# Substitutions in a minibinder against a Rhodothalassium salexigens PAS domain-containing protein

Target sequence: MVSFLALPTREDIQFGRYRSLTADEIRAVPRFDTLLRAIERRTGGTRLASRQDIRPADFKAELPNVFIWDLIRDQTGRVVDARARLTGTEMSHFYGEITGQRWSDYIAPEVAERAITSCRKVSETKQVFAYLVHGITKKQFFVNLYVLYVPLSPDGTTVDQVFGAIALAHGETEPPPA

Starting binder sequence: NIYLEILKELRKLVEKYKDEKIKKRINKKIDEIEEMIKKGSDKEEIIKKLLKPIMFDMFFFGKIIVN

Structure prediction before any mutation:
């Protein structure tokens, strides 16, 4: 595992550690490498992917852990919310049927700030973005959450959706008390 | 019990959702895990059930119990 950066601290987020991933680190995550190669085969690596380039048949094994968000912008064009367009079964089994609904209908925007900020970053940079959240639960076990966001554009310029995926790793940090 | 402490923190985070239907759905899943713990279910089975609520906590809230 690569080293971690501390998350920007507000009282509620000091427990999670967050770090952006380099291109090499993204490719080291097998799920992310698989998804990116599938997309690159359609785009040639020379343009922004469109929604049409996202073909579930290209990555059937990854489908439980992928998602597509429609980006919602305010009057200034700033991304402020997202709507679930497609959710893999990991998310839909947890939350229920949320397709077509906004995240702000379920969670206050200030609570979902990391996800919205990541979507905003991807829409502004027009580049793939990924990060690692590392957590240690009571020194008993750790959880590493890897998140990938890929900008999608209908016209090669404007990013109106994000395609993404999660990958999870966990392990023990200490044996249980005697 | 560490797993019961994790569930207590997860219930606090559930209260930050706006939709009562989603809150009930997630609390029901937490209740099921609590019963597994009280029955003495295998540690690996308990951890597998905990991973999903922990994952979504980390995805949206950025919180995890650290001590």
């Amino acid at each position: 595992m690569v080293s971690f950066l501390a998350l920007p601290t507000r009282e509620d987020i000091q427990f999670g550690r967050y770090r952006s991933l380099t291109a090499d680190e993204i490719r080291a995550v097998p799920r992310f490498d698989t998804l990116l190669r599938a997309i690159e085969r359609r785009t040639g690596g020379t343009r922004l992917a469109s929604r049409q380039d996202i073909r579930p048949a290209d990555f059937k094994a990854e489908l439980p852990n992928v998602f597509i968000w429609d980006l919602i912008r305010d009057q200034t064009g700033r991304v402020v919310d997202a709507r679930a367009r497609l959710t893999g079964t990991e998310m839909s089994h947890f939350y229920g049927e949320i397709t077509g609904q906004r995240w702000s209908d379920y969670i206050a925007p200030e609570v979902a700030e990391r996800a919205i900020t990541s979507c905003r970053k991807v829409s502004e940079t027009k580049q793939v973005f990924a990060y690692l959240v590392h957590g240690i639960t009571k020194k008993q076990f750790f959880v590493n959450l890897y998140v990938l966001y890929v900008p999608l554009s209908p016209d090669g310029t404007t990013v109106d959706q994000v395609f993404g995926a999660i990958a999870l790793a966990h392990g023990e940090t200490e044996p249980p008390p005697a | 019990n560490i797993y019961l402490e994790i569930l207590k923190e997860l219930r606090k985070l559930v209260e930050k959702y706006k939709d009562e239907k989603i809150k009930k759905r997630i609390n029901k899943k937490i209740d099921e895990i609590e019963e597994m713990i009280k029955k003495g279910s295998d540690k690996e089975e308990i951890i597998k059930k905990l991973l999903k609520p922990i994952m979504f906590d980390m995805f949206f809230f950025g919180k995890i119990i650290v001590n």

The site combined an aromatic helical patch, including target Phe94, Tyr95 and Tyr106, with a hydrophobic strand surface bearing Phe67, Trp69, Leu145 and Ile166. The 67-residue binder laid its third helix across this surface, flanked by its other two helices and its tail. All structures and outcomes here were computed, and none came from an assay. Each round made two substitutions in the current lead, initially the starting binder.

## Round 1: methionine 58 to phenylalanine, phenylalanine 61 to alanine

These third-helix substitutions ranked lower than the starting binder. Met58 had packed against target Val133, His134, Val143 and Leu145, whereas the rigid ring reached only Val133 and Leu145. Ala61 stayed against target Val111 and gained a backbone hydrogen bond, but offered less hydrophobic surface.

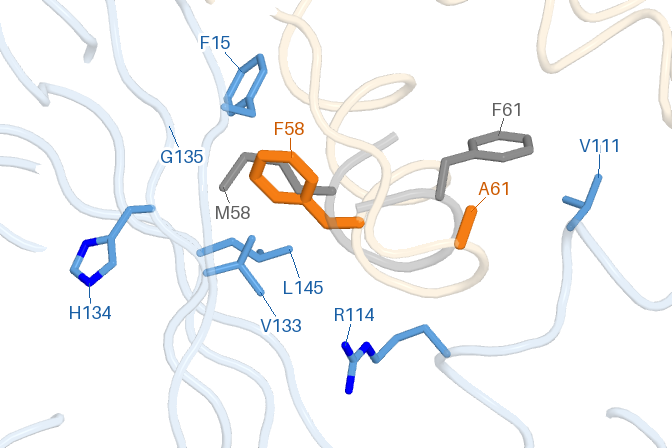
Methionine 58 to phenylalanine and phenylalanine 61 to alanine near target Val133, Leu145 and Val111, with old side chains gray, new ones orange and target residues blue. Each close-up shows one of several predicted models, with close polar atoms joined by dashes; the text follows the consensus of the predictions, so the two can differ.

## Round 2: tyrosine 17 to arginine, methionine 58 to serine

The pair was predicted to weaken binding sharply. In the binder's first loop, Tyr17 had hydrogen-bonded to target Tyr95 and packed against Ile107. The variant could not be placed reliably, perhaps because two hydrophobic anchors had become polar at once.

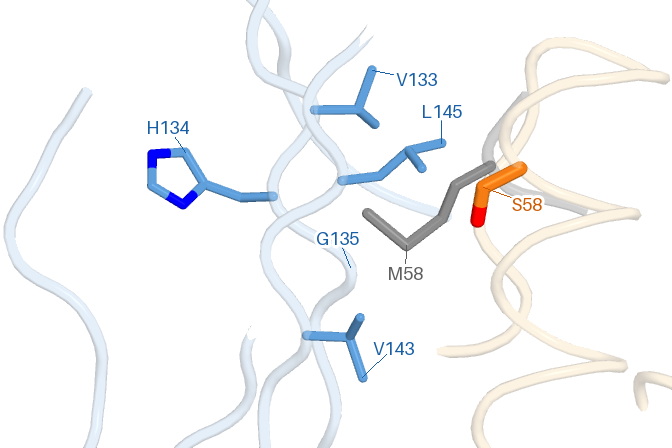
Methionine 58 to serine, with target Val133, Val143 and Leu145.

## Round 3: lysine 16 to tyrosine, aspartate 57 to leucine

This variant ranked higher and became the current lead. At the end of the first helix, Lys16 had only grazed the target; Tyr16 packed against target Val111 and formed a backbone hydrogen bond with Ala108. In the third helix, Leu57 brushed target Phe94, where aspartate had made no lasting contact. Removing charges beside nonpolar surface may have helped at either position.

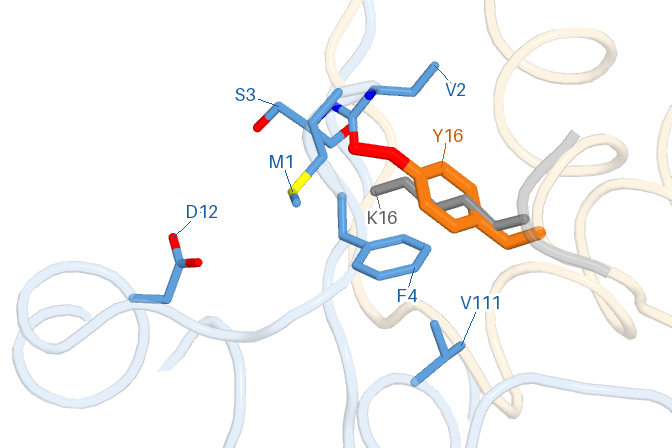
Lysine 16 to tyrosine, with target Phe4 and Val111.

## Round 4: phenylalanine 56 to tryptophan, lysine 63 to proline

Predicted to strengthen binding, both substitutions were carried forward into the current lead. Trp56, in the third helix, set a larger ring against the same target residues: Glu90, Met91, Phe94, Tyr95 and Ile166. In the tail, Lys63 had sat near the like-charged target Arg17, while Pro63 packed against Asp12, Arg17 and Val133. Proline plausibly relieved repulsion and stiffened the tail, though its share of the gain was not isolated.

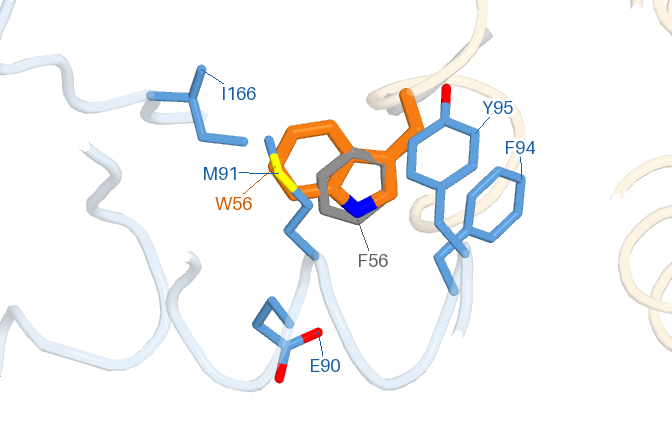
Phenylalanine 56 to tryptophan, with target Met91, Phe94 and Tyr95.

## Round 5: tyrosine 16 to phenylalanine, tryptophan 56 to leucine

The result was computed to be strongly unfavorable. Phe16 kept its backbone bond to target Ala108 and its contact with Val111, but traded Phe4 for Leu7. Leu56 no longer reached target Glu90 or Ile166, suggesting that it underfilled the space tryptophan had occupied.

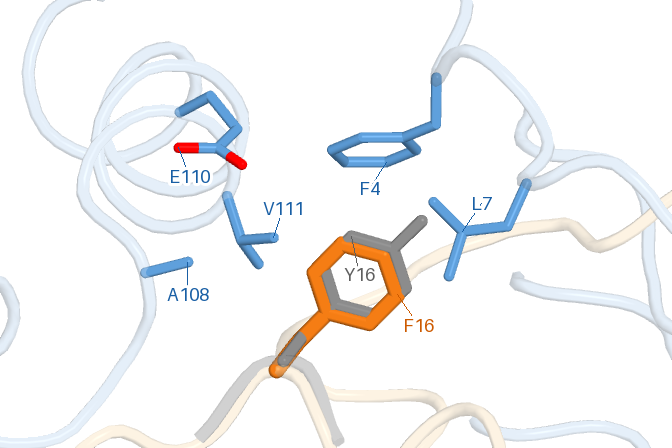
Tyrosine 16 to phenylalanine, with target Phe4, Leu7 and Val111.

## Round 6: isoleucine 26 to leucine, phenylalanine 59 to methionine

This design ranked below the current lead. Leu26, in the second helix, kept target Phe94 but lost Tyr95. In the third helix, Phe59 had spanned target Phe67, Trp69, Val147 and Ile166, while methionine touched only the aromatics. Both substitutions preserved hydrophobicity yet reduced packing.

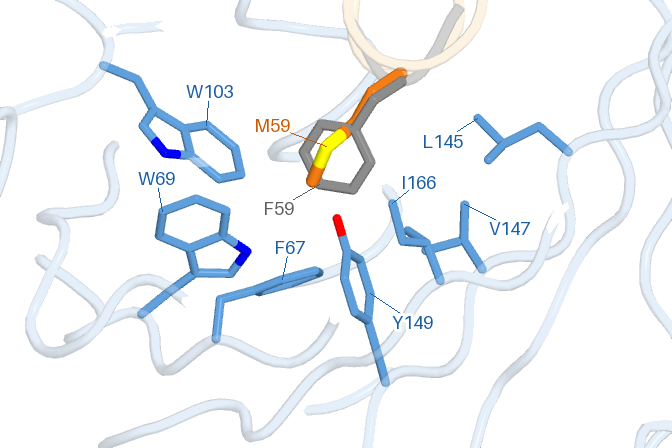
Phenylalanine 59 to methionine, with target Phe67, Trp69 and Val147.

## Round 7: lysine 43 to glutamate, proline 63 to tyrosine

Binding was predicted to weaken greatly. Reversing the charge at third-helix position 43 removed a salt bridge to target Glu172. Tyr63 gave up proline's contacts and lay against target Gly16 instead. Either loss could have been costly.

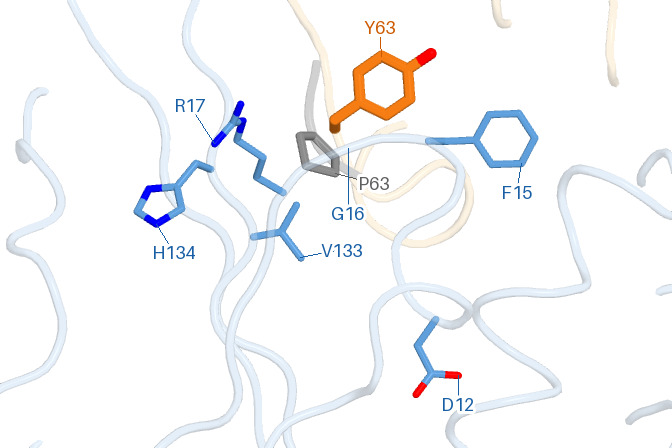
Proline 63 to tyrosine, with target Asp12, Gly16 and Arg17.

## Round 8: isoleucine 22 to leucine, phenylalanine 59 to isoleucine

These substitutions were computed to be unfavorable. Leu22, in the second helix, retained target Tyr95 and Tyr106. Ile59 kept target Phe67 and Ile166 but lost Trp69 and Val147, so, like methionine, it seemed unable to cover the ring's whole footprint.

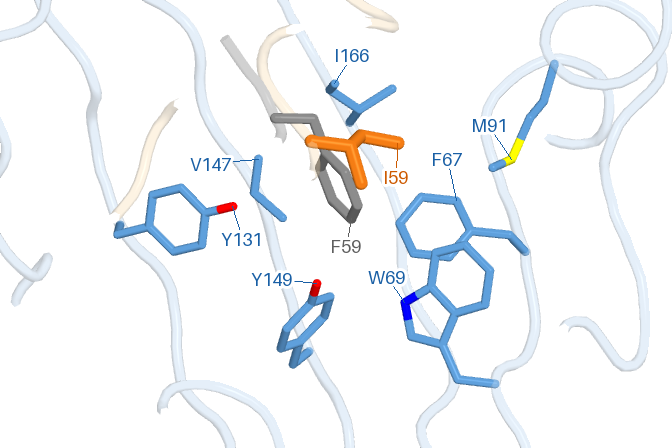
Phenylalanine 59 to isoleucine, with target Phe67, Trp69 and Ile166.

## Round 9: tyrosine 3 to phenylalanine, phenylalanine 61 to valine

The variant ranked lower. First-helix position 3 made no persistent target contact with either ring. Phe61 had packed against target Ile107 and Val111, whereas the shorter valine only skimmed Val111 and Arg114, making this the likelier cause.

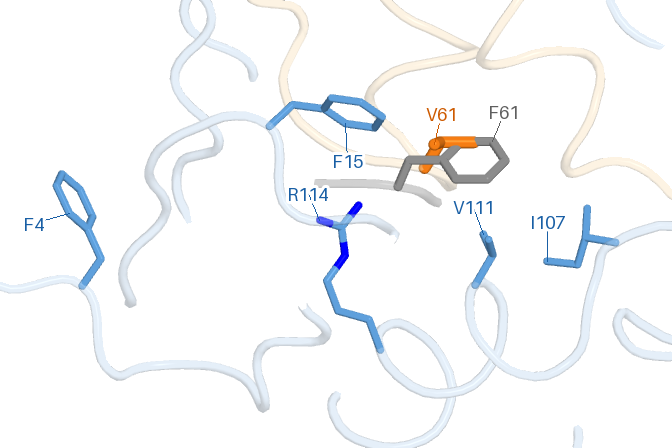
Phenylalanine 61 to valine, with target Ile107, Val111 and Arg114.

## Round 10: isoleucine 6 to valine, proline 63 to lysine

Weaker binding was predicted for this pair. Shortening first-helix Ile6 cost its contact with target Phe141. Restoring Lys63 replaced proline's packing with glancing contacts to target Val133 and His134, and returned a positive charge to the neighborhood of target Arg17.

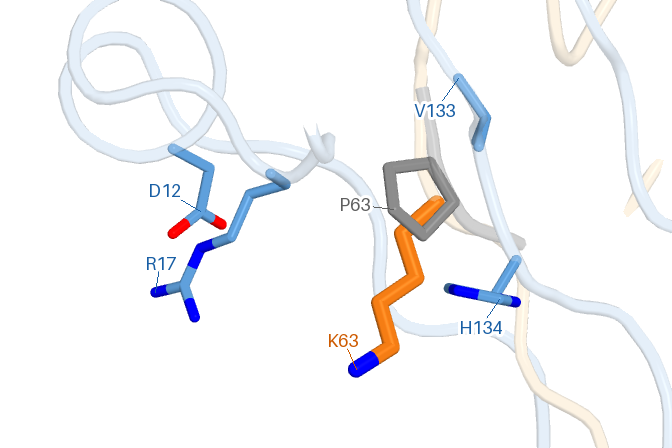
Proline 63 to lysine, with target Asp12, Arg17 and Val133.

## Round 11: methionine 55 to histidine, isoleucine 65 to leucine

This design ranked far lower, and the binder shifted on the target. Third-helix Met55 had rested on target Leu145, Ile166 and Leu168; histidine lost Leu145 and was probably too polar for that surface. In the tail, position 65 exchanged target Arg17 for Leu7.

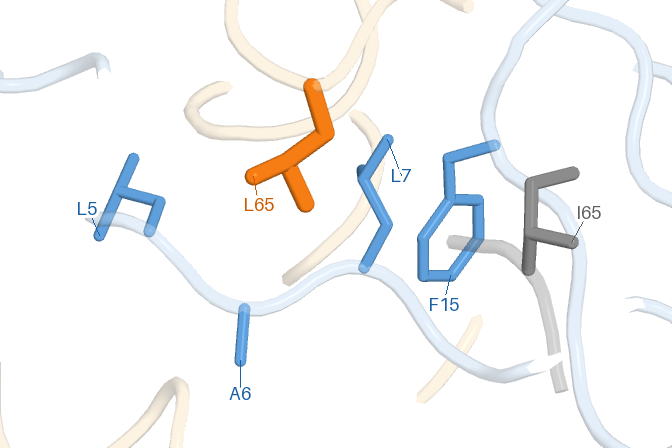
Isoleucine 65 to leucine near target Leu7 and Phe15, with the old binder superposed on the new pose.

## Round 12: tyrosine 17 to isoleucine, phenylalanine 60 to methionine

The combination was computed to be unfavorable. Ile17 could not hydrogen-bond to target Tyr95 and made only slight contact with Tyr106. In the third helix, Met60 kept target Tyr106 and Ile107 but lost Trp103 and Ala115. New contacts with target Tyr95 and Arg114 apparently did not compensate.

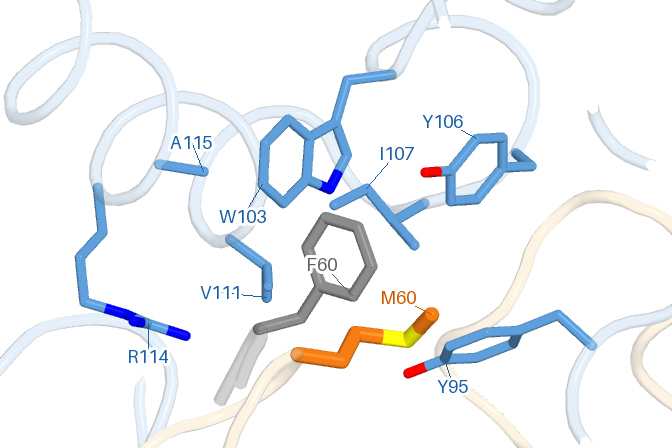
Phenylalanine 60 to methionine, with target Trp103, Tyr106 and Ile107.

## Round 13: tyrosine 17 to glutamine, leucine 51 to phenylalanine

A large loss of binding was predicted, with a shifted pose. Gln17 hydrogen-bonded to the backbone of target Tyr106 but abandoned Tyr95 and Ile107. Phe51, in the third helix, kept leucine's partners, target Leu168 and His170, though its bulk may have contributed to the shift.

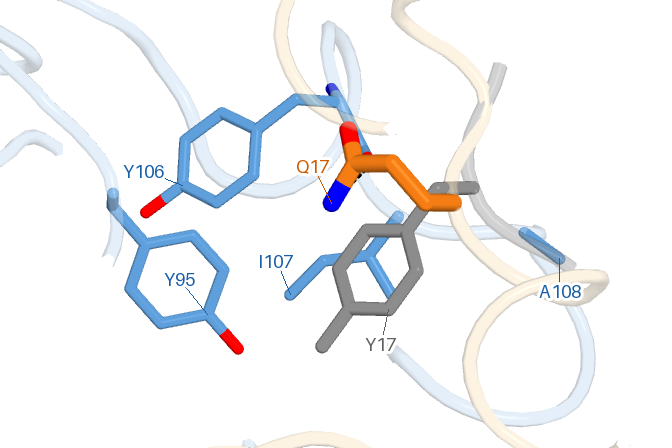
Tyrosine 17 to glutamine, with target Tyr95, Tyr106 and Ile107.

## Round 14: tyrosine 3 to phenylalanine, methionine 58 to alanine

The current lead again ranked higher than the variant. Position 3 remained outside the interface, while Ala58 reduced methionine's broad strand contact to a light touch on target Val133 and Leu145. Together with the phenylalanine and serine variants, this suggested a need for a long, flexible, nonpolar side chain.

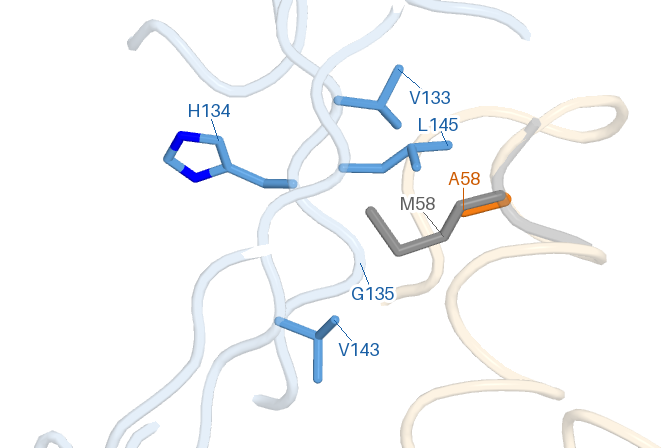
Methionine 58 to alanine, with target Val133, Val143 and Leu145.

## Round 15: tyrosine 17 to methionine, arginine 25 to threonine

These substitutions were predicted to weaken binding. Met17 packed against target Tyr95 and Ile107 but lacked tyrosine's hydrogen bond. From the second helix, Arg25 had hydrogen-bonded to the backbone of target His93 and Phe94; threonine, apparently too short, merely brushed Phe94.

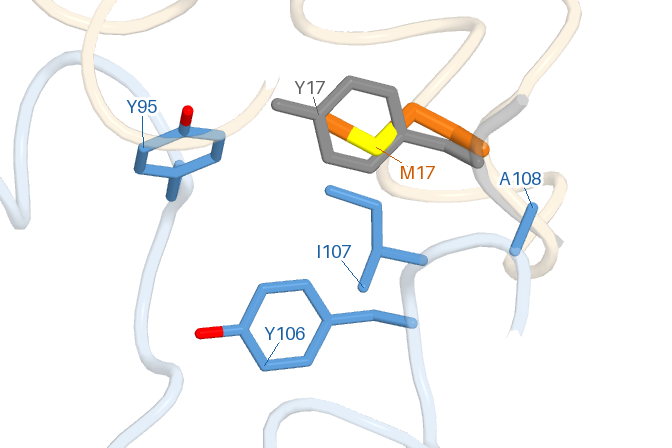
Tyrosine 17 to methionine, with target Tyr95, Tyr106 and Ile107.

## Round 16: lysine 29 to serine, glycine 62 to asparagine

The pair was computed to be highly unfavorable. Second-helix Ser29 lost lysine's hydrogen bond to the target His93 backbone and its packing against Phe94. At the start of the tail, Asn62 hydrogen-bonded to target Tyr131, but the pose moved and binder Pro63 left target Arg17 and Val133. Glycine's small size may have let the tail settle.

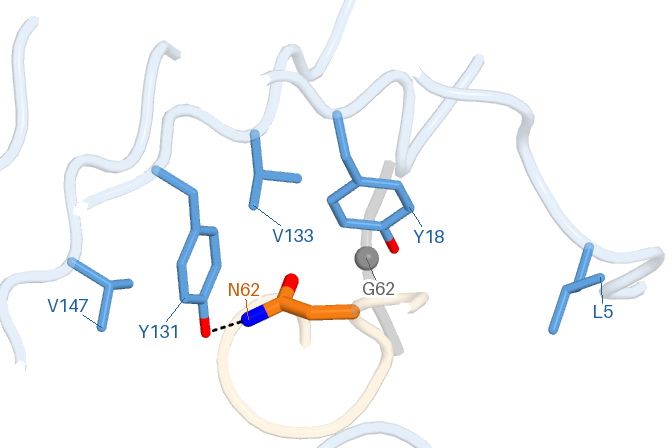
Glycine 62 to asparagine, with target Tyr18, Tyr131 and Val133.

## Round 17: lysine 29 to phenylalanine, proline 63 to valine

This variant ranked well below the current lead. Phe29 packed against target His93 and Phe94 without lysine's hydrogen bond. Val63 only grazed target Pro8, and the tail lost backbone bonds to target Ile136 and Lys138. Valine is also uncharged, so proline's shape probably mattered too.

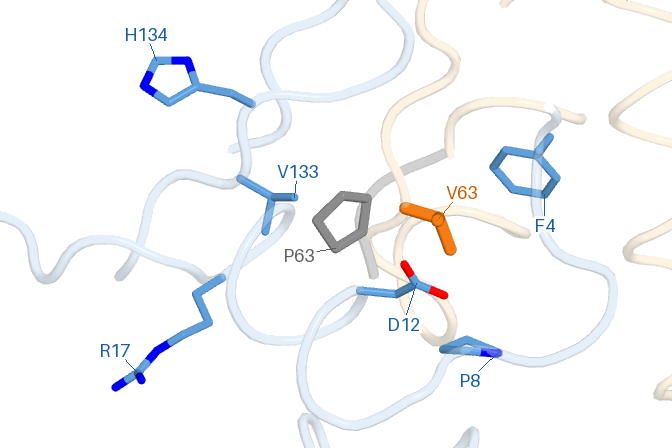
Proline 63 to valine, with target Pro8, Asp12 and Arg17.

## Round 18: lysine 29 to isoleucine, tryptophan 56 to tyrosine

Binding was predicted to weaken. Ile29 kept target Phe94 but lost the His93 hydrogen bond. Tyr56 retained tryptophan's partners and added hydrogen bonds to target Met91 and Tyr95, so its contacts did not explain the decline.

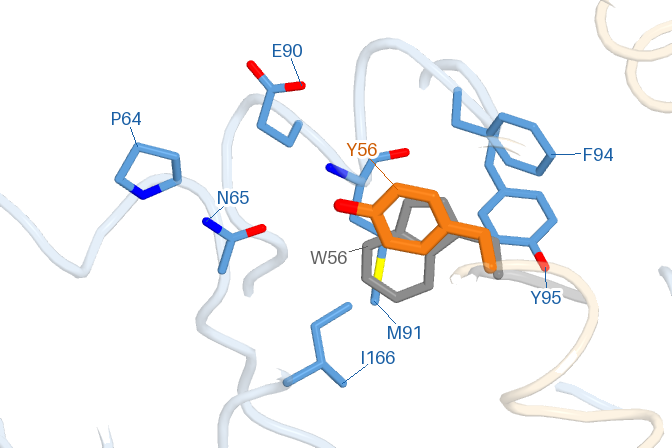
Tryptophan 56 to tyrosine, with target Met91, Phe94 and Tyr95.

## The final design and what the target favors

The best design came from round 4 and carried Tyr16, Trp56, Leu57 and Pro63. It ranked far higher than the starting binder, with a confidently predicted interface.

Final binder sequence: NIYLEILKELRKLVEYYKDEKIKKRINKKIDEIEEMIKKGSDKEEIIKKLLKPIMWLMFFFGPIIVN

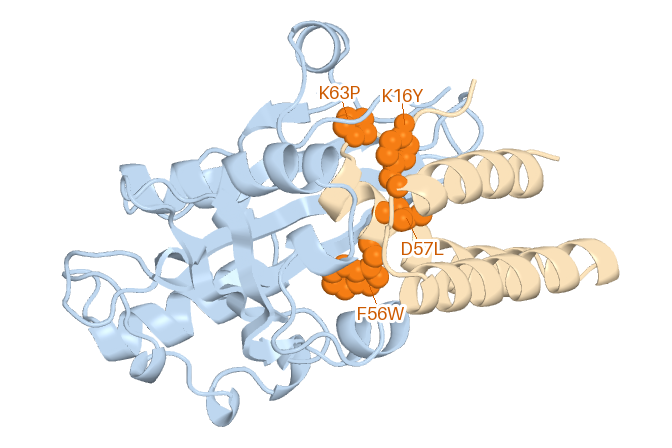
The final complex, with the target pale blue, the binder pale orange and side chains that differ from the start as orange spheres.

Because substitutions came in pairs, preferences at single positions remained inferences. The predictions favored a hydrophobic third helix on the binder: methionines at 55 and 58 over the target's strands, tryptophan at 56 beside target Met91, Phe94 and Tyr95, and phenylalanines at 59, 60 and 61.

Around that core, they favored binder tyrosines at 16 and 17, the latter combining packing with a hydrogen bond to target Tyr95. Long donors, binder Arg25 and Lys29, suited the target backbone around His93, and binder Lys43 complemented target Glu172. In the tail, glycine followed by proline at 62 and 63 fared best.

The predictions argued against shrinking the core side chains or making them polar, giving up the flanking hydrogen bonds, and placing positive charge beside target Arg17.